# Antibody substitutions against a Deinococcus N-acetyltransferase domain-containing protein

Target: MLRRHWLTVMAGVGPDFLRLGIEEDGRLIGYTDLADLTRTSGEFGIALGDPAAWGQGRGTRAGRLMLAHAFGPLGLLEVRAEVHAPNARSHALMRRLGFVRAGEGEPDLYRGERVPVWRYHLTRDAFTF

Starting antibody Fv (heavy chain H: and light chain L:, each numbered sequentially): VH: QVQLLESGAVLARPGTSVKISCKASGFTFNSFNAHWVKQRPGQGLEWIGGNYPQSGEIMYDPKFQGRVTITADTSTSTVFMELSSLRSEDTAVYYCARAHLLTFGYWGQGTLVTVSS VL: DIQMTQSPSSLSASVGDRVTITCKASQDIEDLLSWYQQKPEKAPKSLIYYTIFLSDGVPSRFSGSGSGTDYTLTISSLQPEDFATYYCLQLLSNVLTFGGGTKVEIK

The two are predicted to dock like this:
Amino acid sequence: MLRRHWLTVMAGVGPDFLRLGIEEDGRLIGYTDLADLTRTSGEFGIALGDPAAWGQGRGTRAGRLMLAHAFGPLGLLEVRAEVHAPNARSHALMRRLGFVRAGEGEPDLYRGERVPVWRYHLTRDAFTF
Amino acid sequence: QVQLLESGAVLARPGTSVKISCKASGFTFNSFNAHWVKQRPGQGLEWIGGNYPQSGEIMYDPKFQGRVTITADTSTSTVFMELSSLRSEDTAVYYCARAHLLTFGYWGQGTLVTVSS
Amino acid sequence: DIQMTQSPSSLSASVGDRVTITCKASQDIEDLLSWYQQKPEKAPKSLIYYTIFLSDGVPSRFSGSGSGTDYTLTISSLQPEDFATYYCLQLLSNVLTFGGGTKVEIK
Repeated sequence: MLRRHWLTVMAGVGPDFLRLGIEEDGRLIGYTDLADLTRTSGEFGIALGDPAAWGQGRGTRAGRLMLAHAFGPLGLLEVRAEVHAPNARSHALMRRLGFVRAGEGEPDLYRGERVPVWRYHLTRDAFTF
Repeated sequence: QVQLLESGAVLARPGTSVKISCKASGFTFNSFNAHWVKQRPGQGLEWIGGNYPQSGEIMYDPKFQGRVTITADTSTSTVFMELSSLRSEDTAVYYCARAHLLTFGYWGQGTLVTVSS
Repeated sequence: DIQMTQSPSSLSASVGDRVTITCKASQDIEDLLSWYQQKPEKAPKSLIYYTIFLSDGVPSRFSGSGSGTDYTLTISSLQPEDFATYYCLQLLSNVLTFGGGTKVEIK
């Protein structure tokens, strides 16, 4: 009764894509996804729609759930992520989830500006506490 | 698959030290996140300490701090635990365990340490 | 330190029974809880990680649930091979703590 799953299955599941809604007390507060799925790899993404939800552990809990699903039931060996260079909260989240920086990606739009993108990498063997 | 093989049983006198090894085998070499767990006869599991290679930290339960030292030799995929100033309550099985998927997914077979007599 | 209170400390049950074991943490542990099964003179075996996910080879009669401070391991229909001692472990702090264990015995 007091139990809440942070994630629910949402529409938009495809053969190489999985998106889960992040719910808190029945309210949708964001999404997490795995894109470009293969048998062994995928790209992690997360977005919280409410700025007040940032920095309160919600992203970390949702990310851990998706990564546990990715490395366990889905059997992925590695997960990657990209973060816009100015997005300090997302960089902090990547570190808390155990991702390591792996280089730069193609520049992309962030709040209307084209900015550098940092690549992150996490292996199944490194996914731990 | 990763396997953890611990060193053999030890009979020790009070006041001495013991050093136990835990050797990993397999192709997982990019990190070795190993922890040690104590179990006295007929008792529950008790975490002693562990190596957190991502942070570079070795953490200990305060109850063991000062008497336990965990070290690693990454070239041989071996982790060690040394327990000093042995007492009769240190008689126990000592397990090494590897953290994986937010759990201890791999366990050694256990090393019995018997102190006294 | 985060304290883990596991209950009951022992229970007797028959084959086919539904068995429920609980762990209560002294603070919110953010779903960072794992469950282990241990048979006599054997190393523990991981059953469940991150509260709900079954470890490899674990039968579907095992399930985990909970959040915050309250966590539960359930065996939906107890089998003869399930008579063992069960432990929870919190993983939020870098100083890890096991629950005291629950011995499941044949009635």

All structures and binding effects here are model predictions, not experimental results.

## The heavy-chain loops and light-chain framework

What does H:T28K/H:A99N/L:Y49T do to the starting design, our first baseline? H:T28 has no steady target contact, and H:A99 packs on target F129. L:Y49 lies against target A68 and hydrogen-bonds to its backbone.

Prediction: The variant is expected to hurt badly. The model cannot place it reliably, so no contacts explain the result and no single substitution can be blamed.

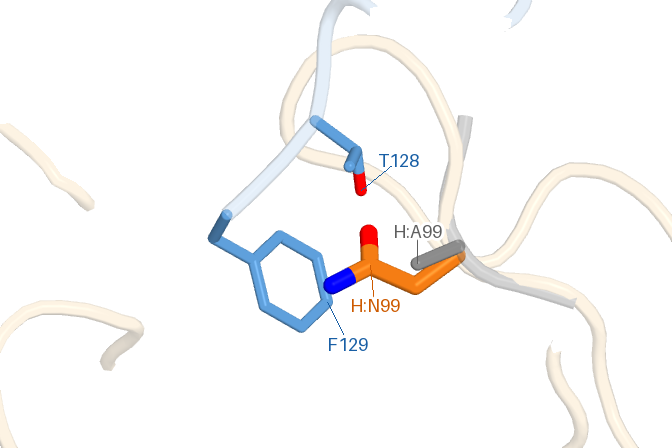
H:A99N overlaid on the baseline pose near target T128 and F129, with the old side chain gray, the new one orange and the target's residues blue. Dashes in these pictures mark polar contacts in a single prediction; only those that persist from model to model count as bonds in the text.

What happens with H:Y52V? In CDR-H2, H:Y52 rests against target F129.

Prediction: The score is about level, and the baseline stays. Valine makes no steady contact, but neighboring H:P53 now meets F129, which may compensate for the missing ring.

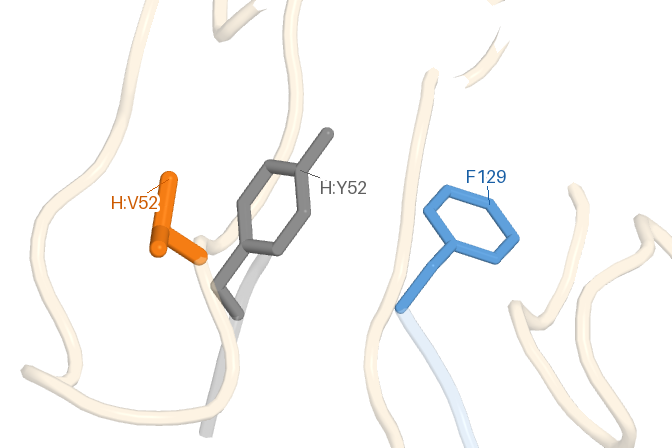
H:Y52V beside target F129.

How does H:T28R/H:Y52W/L:Y49L fare? H:T28 has no stable partner, H:Y52 touches target F129, and L:Y49 contacts target A68.

Prediction: It is far inferior by the score and is discarded. No dependable pose emerges, leaving the cause unresolved.

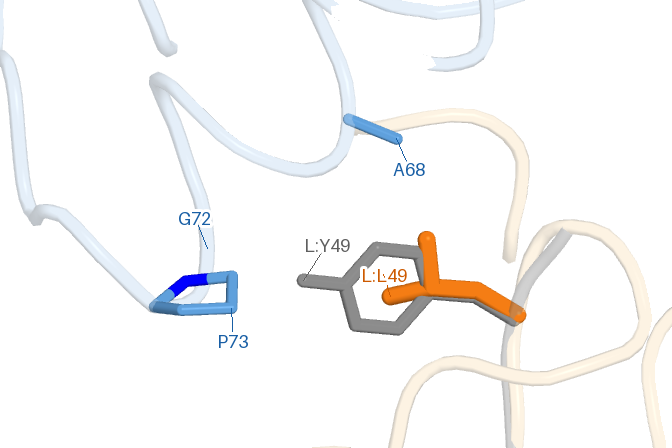
L:Y49L overlaid on the baseline pose near target A68, G72 and P73.

## Around the target's arginines and tail

What is the effect of H:H100E? This CDR-H3 histidine packs against target R124.

Prediction: The substitution is expected to help, and it enters the baseline. Glutamate forms a salt bridge with R124. That charge pairing apparently outweighs the loss of the hydrogen bond from H:N33 to target T128 and of L:Y49's hold on target A68.

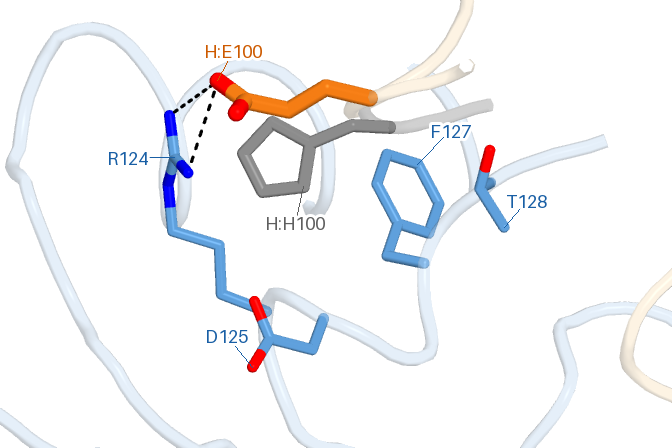
H:H100E with target R124, D125, F127 and T128.

What follows from L:Y50V? The CDR-L2 tyrosine hydrogen-bonds to the backbone of target R61 and packs on R64 and L65 in the same helix.

Prediction: Little change is expected, so tyrosine stays. Valine touches target R64 and A68, and the salt bridge from L:E30 to R64 disappears. New contacts may offset the losses: H:H35 meets target F129, H:L102 meets R64, and H:A99 makes a backbone hydrogen bond to target T128.

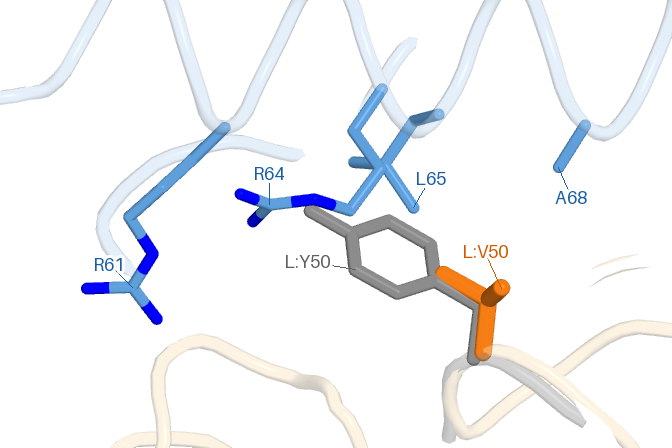
L:Y50V with target R61, R64, L65 and A68.

How does H:P53R/H:F104L/L:D31E compare? H:P53 only brushes target T128 and F129, while H:F104 packs on F129. L:D31 grazes target W6 and R61.

Prediction: Superior by the score, this variant becomes the baseline. H:R53 lies along target D125, A126 and T128, hydrogen-bonds to the D125 backbone, and pairs backbone to backbone with F129. H:L104 still packs on F129, now joined by H:H35, and H:L102 reaches target R64. The longer L:E31 forms a salt bridge with R61. Better reach toward both tail and helix may explain the gain, but the substitutions cannot be credited separately.

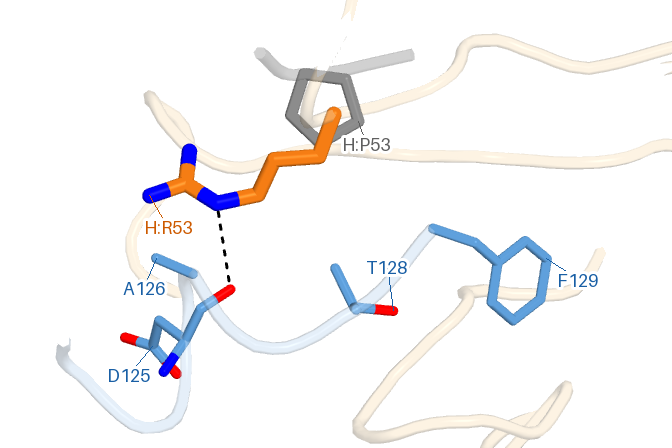
H:P53R with target D125, A126, T128 and F129.

What about L:E30D? In CDR-L1, L:E30 packs on target R61 and forms a salt bridge with target R64.

Prediction: This is expected to hurt, and glutamate is kept. Aspartate pairs with R61 instead. The shorter acid probably cannot reach R64 as well, and R61 already has partners in L:D28 and L:E31.

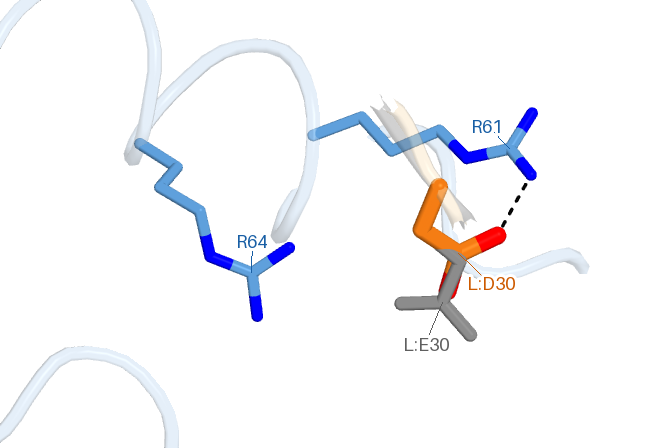
L:E30D with target R61 and R64.

## CDR-H3 and its surroundings

What does H:N33L/H:L101A bring? H:N33 makes only glancing contact with target T128 and F129. H:L101 packs on target F71 and R124 and has a backbone hydrogen bond to T128.

Prediction: By the score it is far inferior, so the baseline holds. H:L33 packs on T128. H:A101 touches target F127 and makes backbone hydrogen bonds to F127 and T128, but leaves F71 and R124. H:R53 also loses its contact with T128 and its hydrogen bonds to target D125 and F129. Lost leucine packing is a plausible cause, though either substitution could contribute.

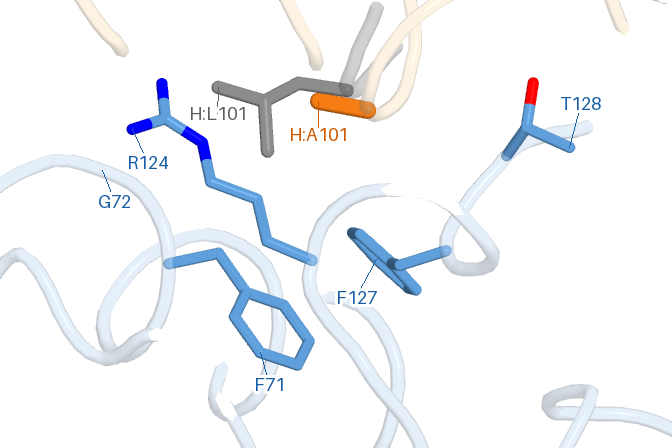
H:L101A with target F71, R124, F127 and T128.

What happens with the reversion H:E100H? H:E100 currently forms a salt bridge with target R124.

Prediction: The reversion is expected to hurt and is dropped. Histidine only skims target R124, F127 and T128. H:N33 gains a hydrogen bond to the target F129 backbone and L:Y49 returns to target A68, but H:R53 loses contacts with the tail and H:L102 leaves target R64. Comparisons in both directions suggest that the negative charge matters here.

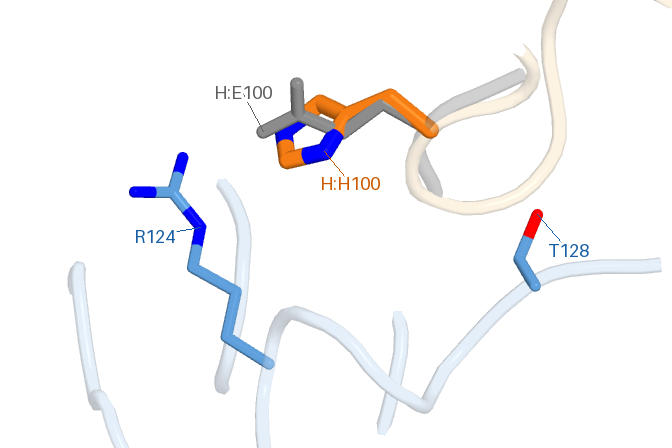
H:E100H with target R124 and T128.

Where does H:N33G/L:Y49N/L:L91F land? H:N33 lightly touches target T128 and F129, and L:Y49 just grazes target A68, G72 and P73. L:L91 packs on F129.

Prediction: It is expected to hurt severely and is set aside. The binding pose is too uncertain to reveal why. Every variant replacing L:Y49 has had this problem, but each also carries other substitutions.

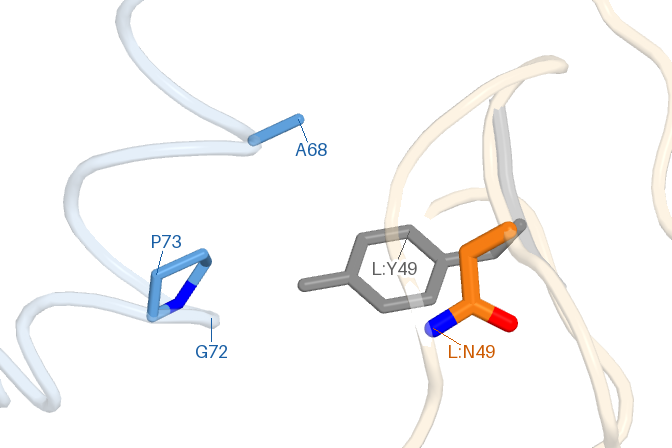
L:Y49N overlaid on the baseline pose near target A68, G72 and P73.

What does H:L101D do? The leucine sits against target F71 and R124, with a backbone hydrogen bond to target T128.

Prediction: The variant is far inferior by the score, and leucine remains. Aspartate keeps the hydrogen bond and forms a salt bridge with R124, but H:E100 loses its own bridge and the F71 packing disappears. The design seems to sacrifice a hydrophobic contact merely to move a charge pair. Together with the alanine variant, this suggests a need for nonpolar bulk.

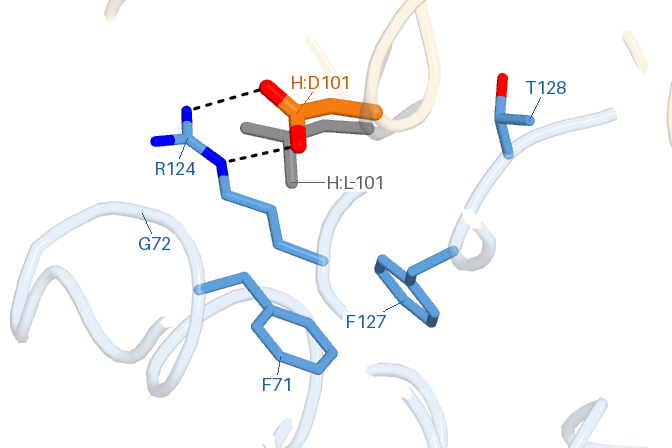
H:L101D with target F71, R124, F127 and T128.

## The helix face and the edges of the tail

How does L:F53L fare? This CDR-L2 phenylalanine covers target L65, A68, H69 and P73.

Prediction: It is expected to make little difference, and the baseline is unchanged. Leucine retains L65 and A68, while elsewhere L:L96 loses contact with target F129. The ring's reach to H69 and P73 appears dispensable.

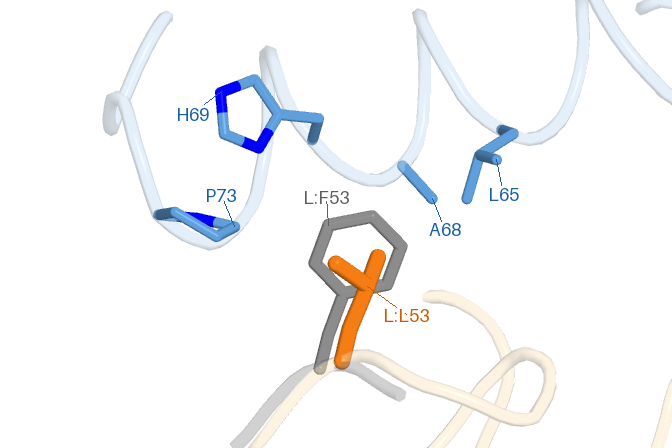
L:F53L with target L65, A68, H69 and P73.

What comes of L:Y50V/L:L91A? L:Y50 packs on target R64, L65 and A68 and hydrogen-bonds to the target R61 backbone. In CDR-L3, L:L91 touches target F129.

Prediction: The pair is expected to help and joins the baseline. L:V50 packs only on A68, and L:A91 still meets F129. H:L102 gains contact with F129, while H:L101 loses its hydrogen bond to target T128. Smaller side chains may let F129 settle more comfortably between the chains. L:Y50V alone was neutral on an earlier baseline, which hints at L:L91A or the combination without isolating either.

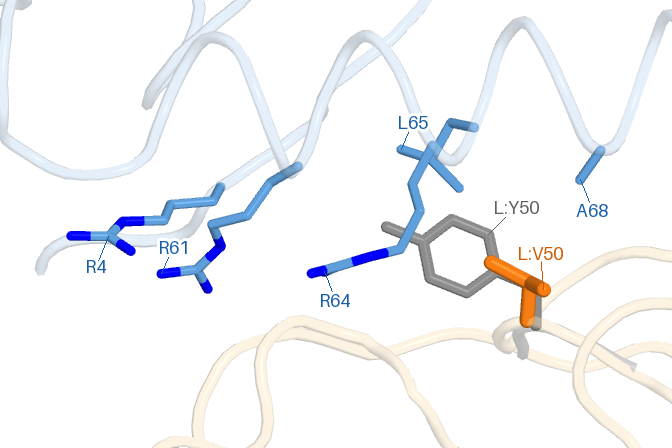
L:Y50V with target R61, R64, L65 and A68.

What is the effect of H:Q54G? The CDR-H2 glutamine hydrogen-bonds to the backbone of target A126.

Prediction: The variant is about equal by the score, so glutamine stays. Glycine has no steady contact, suggesting that this hydrogen bond contributes little.

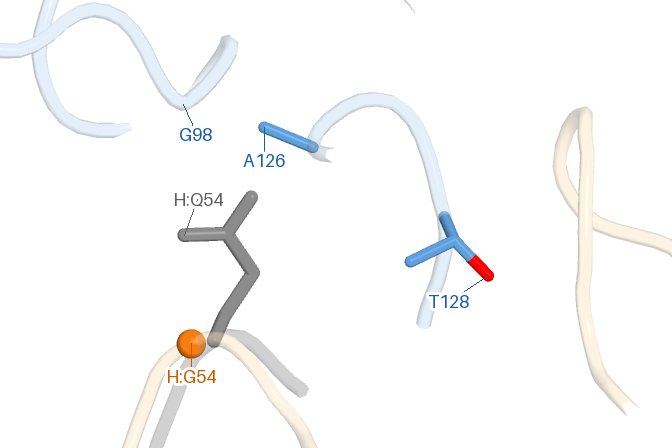
H:Q54G with target G98, A126 and T128.

## The whole interface

The best design carries H:P53R/H:H100E/H:F104L/L:D31E/L:Y50V/L:L91A. It is far superior to the start by the score, and its predicted interface is confident.

Its sequence: VH: QVQLLESGAVLARPGTSVKISCKASGFTFNSFNAHWVKQRPGQGLEWIGGNYRQSGEIMYDPKFQGRVTITADTSTSTVFMELSSLRSEDTAVYYCARAELLTLGYWGQGTLVTVSS VL: DIQMTQSPSSLSASVGDRVTITCKASQDIEELLSWYQQKPEKAPKSLIYVTIFLSDGVPSRFSGSGSGTDYTLTISSLQPEDFATYYCLQALSNVLTFGGGTKVEIK

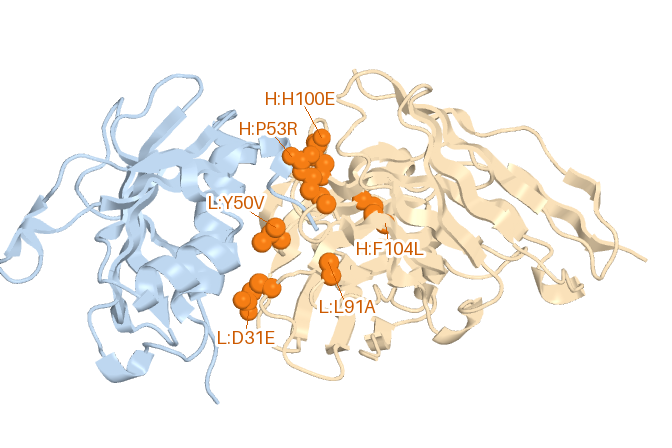
The whole final complex, with the target pale blue, the binder pale orange and side chains that differ from the start as orange spheres.

The predictions favor a mostly nonpolar pocket around target F129, lined by H:H35, H:Y52, H:A99, H:L102, H:L104, L:A91 and L:L96. Maximum bulk seems unnecessary, since H:L104 and L:A91 both arrive in improved variants. H:R53 and CDR-H3 hold the target's tail through packing and backbone hydrogen bonds.

At target R124 and F71, the predictions favor a division of labor: glutamate at H:100 pairs with the arginine, while leucine at H:101 packs against both. On the target's helix, they favor acids at L:28, L:30 and L:31 facing R61 and R64, with nonpolar side chains at L:50 and L:53 near A68. Single substitutions at H:52, H:54, L:50 and L:53 show room for smaller residues.

The changes to avoid, by these predictions, are shortening L:E30, returning H:E100 to histidine, and putting an acid at H:101. Shrinking H:L101 or replacing L:Y49 also calls for caution, though that evidence comes only from combined substitutions.